# Fitting a minibinder to a PIN domain

How do you cover a greasy patch ringed with charges? This site, on a PIN domain-containing protein from the Terrabacteria group, offers helices rich in leucine, methionine and aromatic side chains, bordered by arginine, lysine and aspartate. A binder has to shield the former from water without stranding the latter.

The target sequence: MRVFVDTSGWIAIVDDSDRHHSEAKSHYLQLLRKRAGLLTSNYVLAETYTWLRYHAGHQYAIRFHQMITAAEGLGSLEVLWVDRAISDAAWEIFEKYSDQVFSFVDCTSFVLARRAKVNEVFAFDEHFAMMGFAMRP

The starting 83-residue minibinder: RDDEERLEVLKKALEILKDLLKEYNKSGGKDSKDKMFIEVLAEMIKNAAEDVLDDDDDDDDDDDDDEEDDEDRRRRRRRRRRR

Here is the predicted structure of the unmutated complex.
């Protein structure tokens, strides 16, 4: 089972003041226990570090980075890379959906999650459901 | 990827966990944010330790049927071939 974790998912996991925190933490721990193939991207992580810096504190962005680095090194998480090809494909989506409030990061995630053939997206933002992804929790 | 590299990453993860536990104890168990990081890190370390013990190349998934994600297709045993 392959799960793409989006920014709203990471924030809910790590920020105990997020209204979805309890649900997100429980689901993430369950995914780890079941050895799900967890995926994210360098763009999602950059967005998450930035959000944590401004809303939770510099120390929590550092602790999140430590957690991500450990997850990647221990093999529980793969960080997909937005390279030129992914960025170009994401730009086409960004242009096409001019009446949607998709961030460019969202568009890169749509491309990566589709190409990785994920079974679900760990997110709380309805944008992924609009693009036909199965969202969890 | 190789066993030596995995052990080095595991050592670093354990050092992070140790530091988090020290801070949690100094707070008297009051830092709920540290608690979340501790829980997640402990689960990842547990999985990594199990992978070292469960070093089979043709692992067909868990060989016991108590995998409750209804994956009876995963009943193919972990075939451990060591060395």
């Amino acid at each position: 089972m392959r799960v793409f974790v989006d920014t709203s998912g990471w924030i809910a996991i790590v920020d105990d003041s997020d209204r979805h925190h309890s649900e997100a933490k429980s689901h993430y721990l369950q995914l780890l226990r079941k050895r799900a193939g967890l995926l994210t991207s360098n763009y999602v992580l950059a967005e998450t570090y930035t959000w944590l810096r401004y809303h939770a504190g510099h120390q929590y962005a550092i602790r999140f980075h430590q957690m991500i680095t450990a997850a990647e090194g221990l093999g529980s998480l793969e960080v997909l890379w937005v390279d030129r090809a992914i960025s170009d494909a994401a730009w086409e989506i960004f242009e096409k959906y001019s009446d949607q409030v998709f961030s460019f990061v969202d568009c890169t995630s749509f491309v990566l999650a589709r190409r990785a053939k994920v079974n679900e997206v760990f997110a709380f933002d309805e944008h992924f459901a609009m693009m036909g992804f199965a969202m969890r929790p | 990827r190789d066993d030596e590299e995995r052990l080095e990453v595991l050592k670093k993860a354990l050092e992070i966990l140790k530091d988090l536990l020290k801070e949690y104890n100094k707070s008297g168990g009051k830092d709920s944010k540290d608690k979340m990081f501790i829980e997640v890190l402990a689960e990842m370390i547990k999985n990594a330790a199990e992978d070292v013990l469960d070093d089979d190349d043709d692992d067909d998934d868990d060989d016991d049927d108590d995998e409750e994600d209804d994956e009876d297709r995963r009943r193919r045993r972990r075939r451990r071939r060591r060395r």

The binder's first helix lies against target Arg63, Gln66 and Leu74, while its second runs from target Asp16 across the patch to Arg35. All structures and effects here come from computation, not experiment. Each design makes its swaps in the best design so far and is compared with it, and only improvements carry forward.

## L10Q/E50Q

With L10Q/E50Q, the complex is predicted to form about as readily as with the starting binder. Gln10 rests on target Leu74 as leucine did, while Gln50 gives up glutamate's salt bridge to target Arg35. That bridge looks dispensable, perhaps because binder Asp51 pairs with the same arginine.

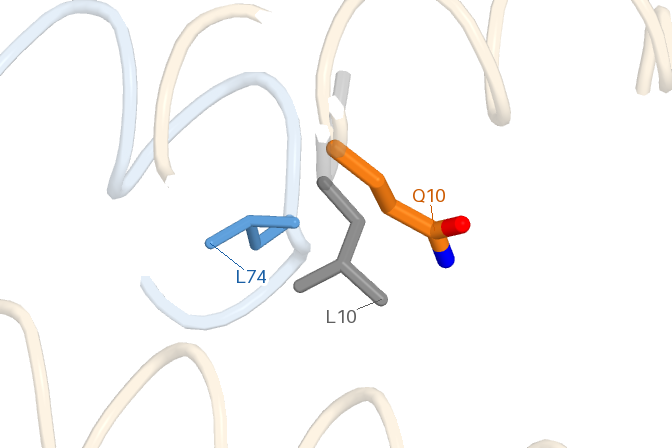
L10Q beside target Leu74, with the old side chain in gray, the new one in orange and target residues in blue. In every panel, a dashed line is a polar contact in that particular model; a bond that most other predictions lack is treated as absent in the text.

## I16L/F37K

The computed verdict on I16L/F37K is neutral. Binder Phe37 sits against target Val14, Arg63, Phe64 and Met67, and lysine keeps only Arg63 and Met67. Leu16 adds target Arg63 to its Gln66 contact, and binder Val40 picks up target Leu29 and Leu32. These gains may offset the lost ring.

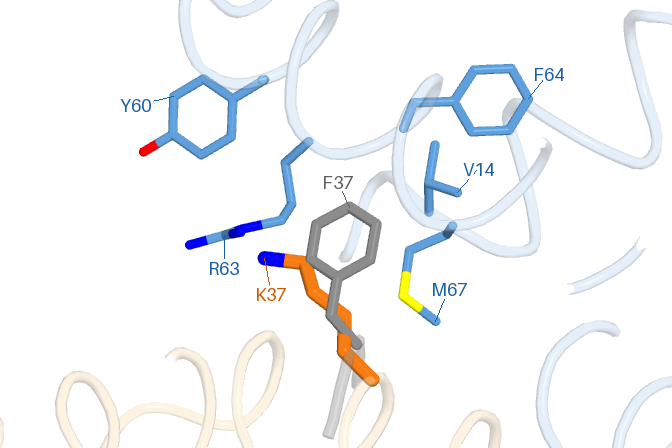
F37K with target Val14, Tyr60, Arg63, Phe64 and Met67.

## L10D/R74E

The L10D/R74E variant is expected to bind less avidly than the best design so far. Asp10 all but loses leucine's contact with target Leu74, and binder position 74 has no lasting contact either way. A short, charged side chain probably suits this greasy spot less than glutamine does, though the distant charge reversal may contribute.

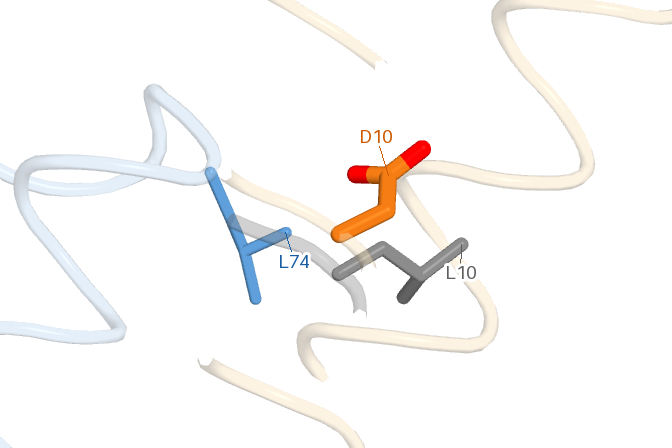
L10D beside target Leu74.

## V9Q/N47V

With V9Q/N47V in place, the binder is predicted to outbind the best design so far, and both swaps carry forward. Gln9 keeps valine's contact with target Gly73 but leaves Leu74. Val47 still leans on target Arg35, without asparagine's hydrogen bonds to that residue and the Leu32 backbone.

Meanwhile, binder Ala13, Glu43 and Met44 gain contacts with target Leu74, Leu29 and Tyr28, respectively. Better seating on the patch may outweigh the lost hydrogen bonds, but neither swap can claim the credit alone.

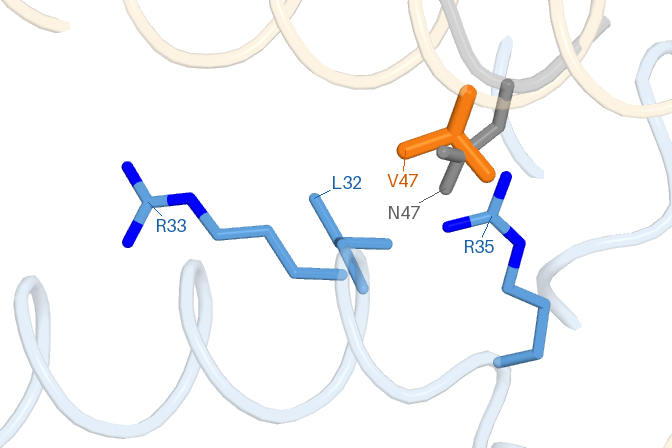
N47V with target Leu32, Arg33 and Arg35.

## L41F/V47P

L41F/V47P makes no real difference to modelled binding. Leu41 only grazes target Ala70, whereas phenylalanine lies against Gln66, Met67 and Ala70. Pro47 trades side-chain packing for a backbone hydrogen bond to target Arg35. Those additions may be cancelled by losses, including two contacts just gained by binder Ala13 and Met44.

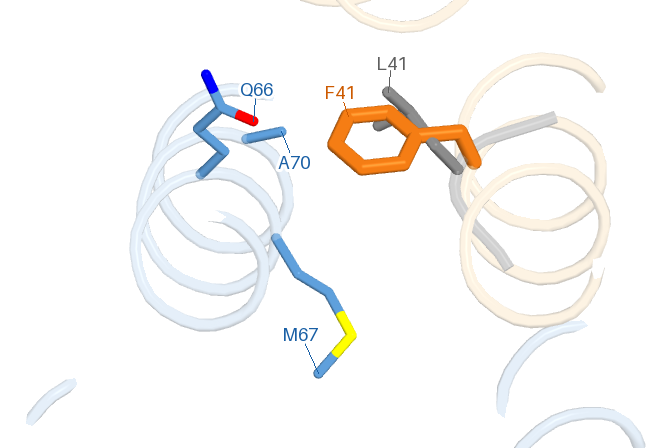
L41F with target Gln66, Met67 and Ala70.

## I45T/D51Y

If the binder takes on I45T/D51Y, the complex is predicted to form less readily. Position 45 hardly reaches target Leu74 with either side chain. Tyr51 replaces a salt bridge to target Arg35 with packing, and binder Val47 loses its hold on that arginine. The missing charge pair is a plausible cause, though threonine also favors helices less than isoleucine.

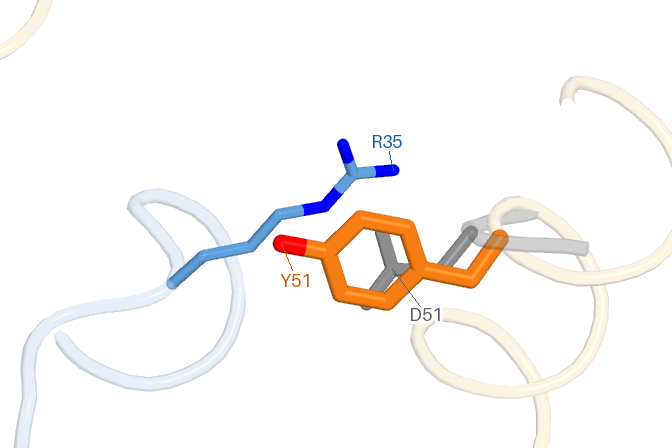
D51Y beside target Arg35.

## A13L/E71D

For A13L/E71D, the computed verdict is a loss. Leu13 adds target Ala70 to alanine's contact with Leu74, but binder Leu10 comes off Leu74 and binder Met44 off target Leu32. Since binder position 71 makes no stable contact, the likelier explanation is that the bigger side chain crowds a snug fit.

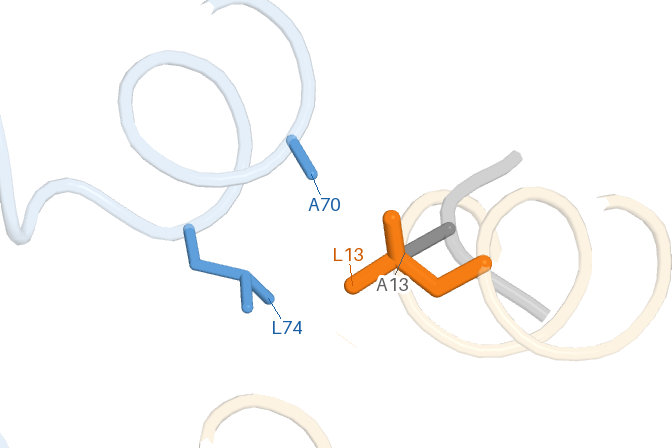
A13L with target Ala70 and Leu74.

## Q9F/L20R

The Q9F/L20R variant is predicted to bind less avidly than the best design so far. Phe9 touches target Gly73 just as glutamine does. Arg20 keeps leucine's packing on target Arg63 but brings two positive charges together. Repulsion may explain the result, despite a new salt bridge from binder Asp31 to Arg63.

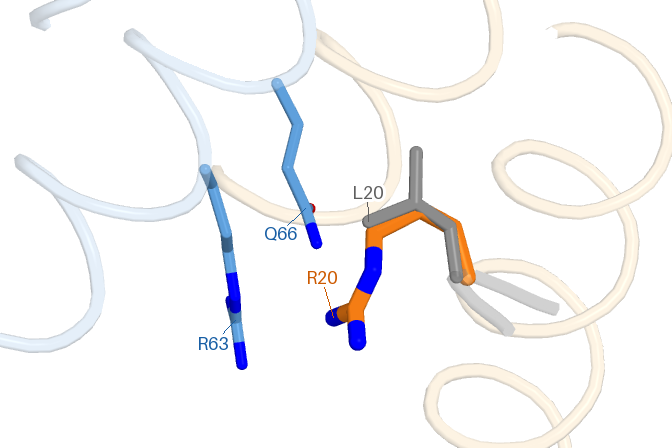
L20R with target Arg63 and Gln66.

## K33Y/R74K

With K33Y/R74K, the modelled binder matches the best design so far. Lys33 rests on target Tyr60, while tyrosine also reaches Val14, Asp15, Leu52 and Ala56 and hydrogen bonds to Asp15. Binder position 74 stays uninvolved. The broader footprint may be offset as binder Ser32 loses target Asp16 and binder Met44 loses target Tyr28 and Ala70.

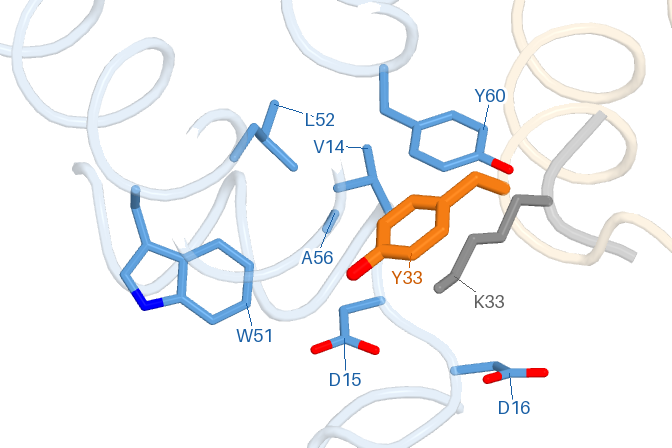
K33Y with target Val14, Asp15, Asp16, Trp51, Leu52, Ala56 and Tyr60.

## L20I/D34L

L20I/D34L makes predicted binding stronger, and both swaps join the best design so far. Ile20 preserves leucine's packing on target Arg63. Leu34 abandons aspartate's salt bridge to that arginine and settles on target Tyr60. Binder Asp31 now packs against and hydrogen bonds to Tyr60 too, and binder Lys33 pairs with target Asp15.

Covering an aromatic ring may be worth more here than a charge pair that competes with water, although the two swaps are never tested separately.

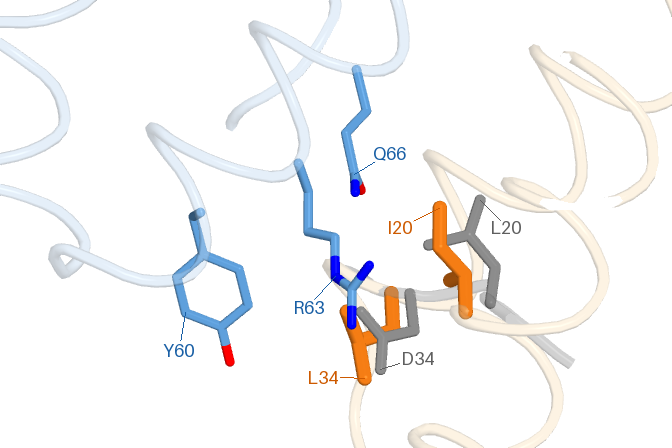
L20I and D34L with target Tyr60, Arg63 and Gln66.

## M36Y/E39Q

Given M36Y/E39Q, the complex is expected to form less readily. Met36 touches target Val14, whereas tyrosine lies against the more polar Asp16, His21 and Lys25. Gln39 reduces glutamate's salt bridge with target Lys25 to a hydrogen bond. Either the lost greasy contact or the lost charge could be responsible.

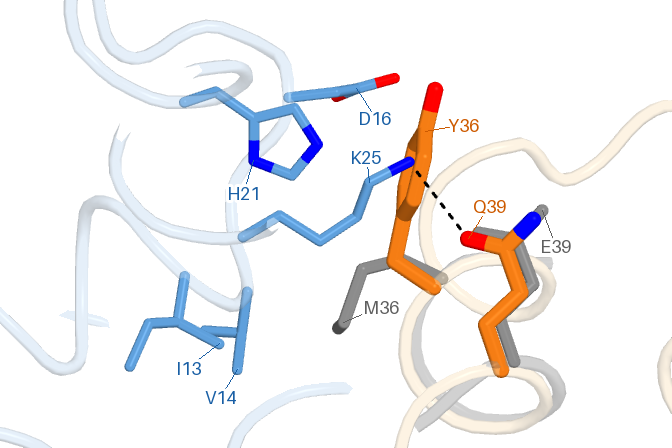
M36Y and E39Q with target Ile13, Val14, Asp16, His21 and Lys25.

## M44P/A48G

M44P/A48G comes out as a predicted loss. Binder Met44 nestles among target Tyr28, Leu32, Met67 and Ala71, while proline only skims the surface. Gly48 largely gives up alanine's contact with target Leu74. Proline and glycine both tend to destabilize helices, so the backbone may suffer along with the packing.

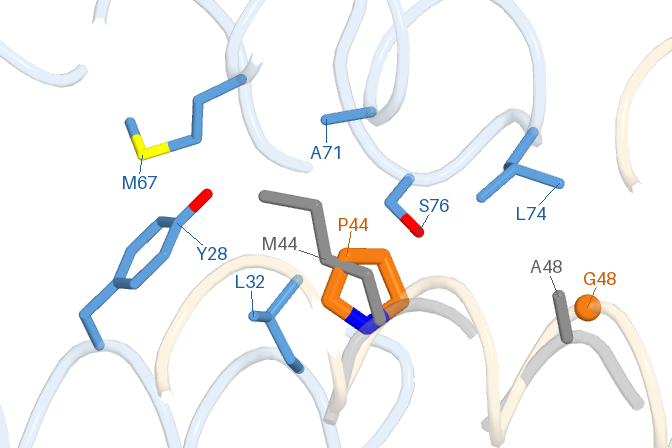
M44P and A48G with target Tyr28, Leu32, Met67, Ala71, Leu74 and Ser76.

## S32N/R78I

The S32N/R78I variant is expected to bind about as well as the best design so far. Asn32 touches target Asp16 without serine's hydrogen bond, and binder position 78 has no persistent contact before or after. That hydrogen bond appears to be optional.

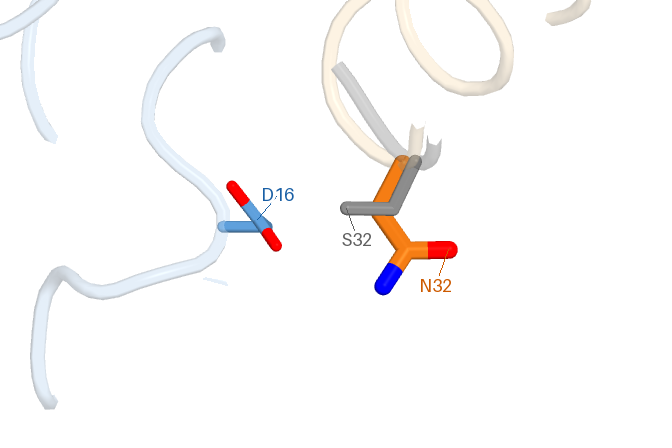
S32N beside target Asp16.

## S32K/I45M

With S32K/I45M in place, predicted binding again matches the best design so far. Lys32 replaces serine's hydrogen bond to target Asp16 with packing, but forms no salt bridge despite its opposite charge. Met45, like isoleucine, only brushes target Leu74.

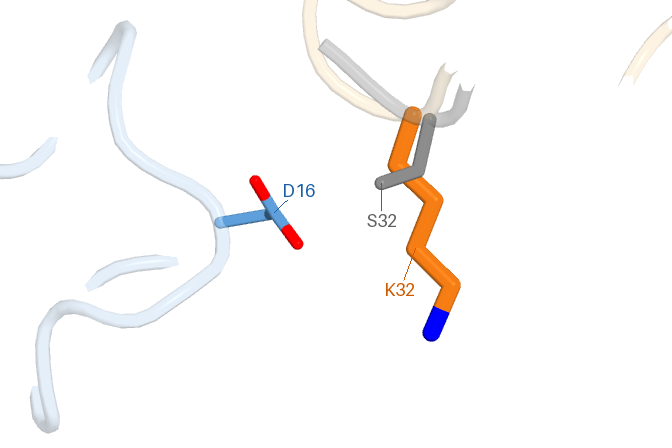
S32K beside target Asp16.

## D19L/E50L

D19L/E50L leaves computed binding about the same. Asp19 scarcely meets target Arg63, and leucine only grazes Arg63 and Gln66. Leu50 drops the salt bridge to target Arg35, echoing E50Q and again suggesting that binder Asp51 is partner enough.

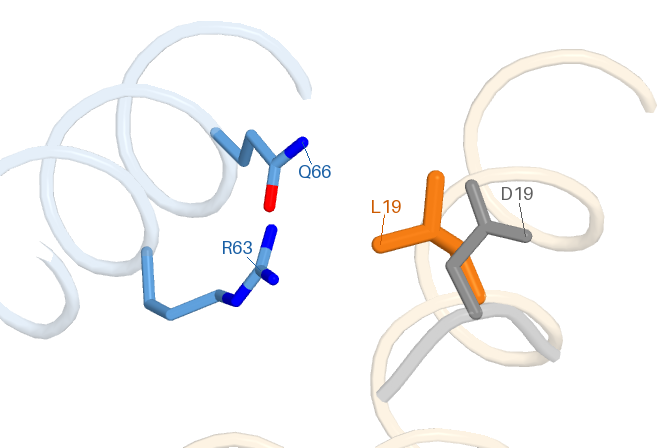
D19L with target Arg63 and Gln66.

## K33I/F37L

If the binder carries K33I/F37L, the complex is predicted to form just as readily. Ile33 stays on target Tyr60 but loses lysine's salt bridges to Asp15 and Asp16. Leu37 keeps phenylalanine's contacts with target Arg63, Phe64 and Met67, missing only Val14. A smaller greasy side chain seems adequate there.

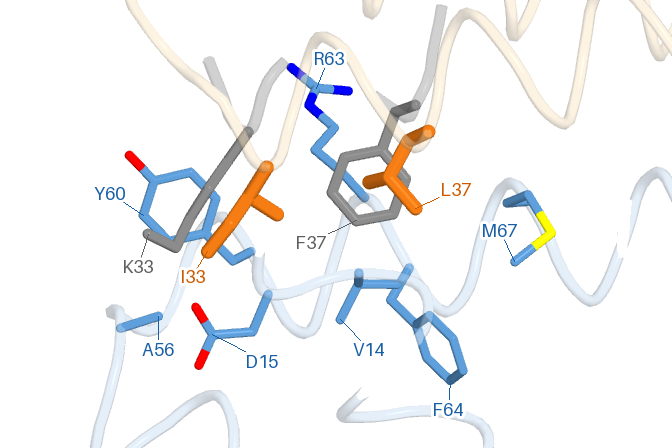
K33I and F37L with target Val14, Asp15, Ala56, Tyr60, Arg63, Phe64 and Met67.

## I16L/M44Q

The modelled verdict on I16L/M44Q is neutral. Leu16 lies on target Gln66 as isoleucine does. Gln44 retains methionine's contacts with target Leu32 and Ala71 while losing Tyr28 and Met67. Unlike proline, glutamine is long and comfortable in a helix, which may explain the tolerance.

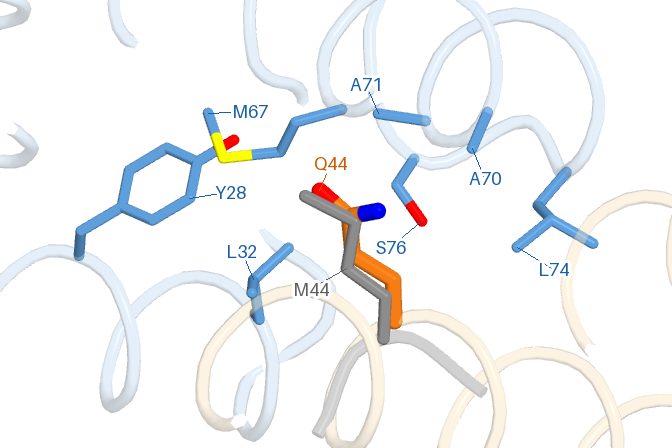
M44Q with target Tyr28, Leu32, Met67, Ala70, Ala71, Leu74 and Ser76.

## What this target wants

The best design overall combines V9Q/N47V with L20I/D34L. It is predicted to bind far better than the starting binder, with a confidently modelled interface.

Its sequence: RDDEERLEQLKKALEILKDILKEYNKSGGKDSKLKMFIEVLAEMIKVAAEDVLDDDDDDDDDDDDDEEDDEDRRRRRRRRRRR

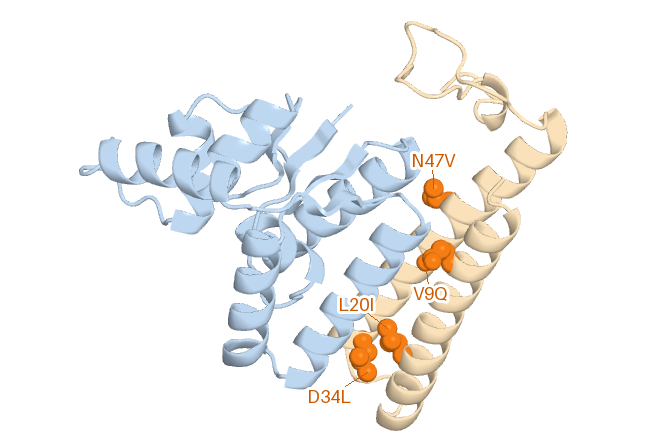
The whole final complex, with the target in pale blue, the binder in pale orange and side chains that differ from the start as orange spheres.

The predictions favor an intact second helix laying greasy side chains at binder positions 36, 37, 40 and 44 across target Val14, Tyr28, Leu32, Phe64 and Met67, with some latitude at 37 and 44. Around target Leu74, they favor an uncharged residue at binder position 10 and small alanines at 13 and 48.

At the rim, the favored binder sets Gln9 by target Gly73, Ile20 on Arg63, Leu34 on Tyr60 and Val47 on Arg35. It keeps binder Glu39 and Asp51 paired with target Lys25 and Arg35, while binder positions 32, 33 and 50 look more forgiving.

Because the swaps come in pairs, the cautions are inferences. The predictions argue against aspartate at binder position 10, extra bulk at 13, a positive charge at 20, tyrosine at 36 or 51, and helix breakers at 44 and 48.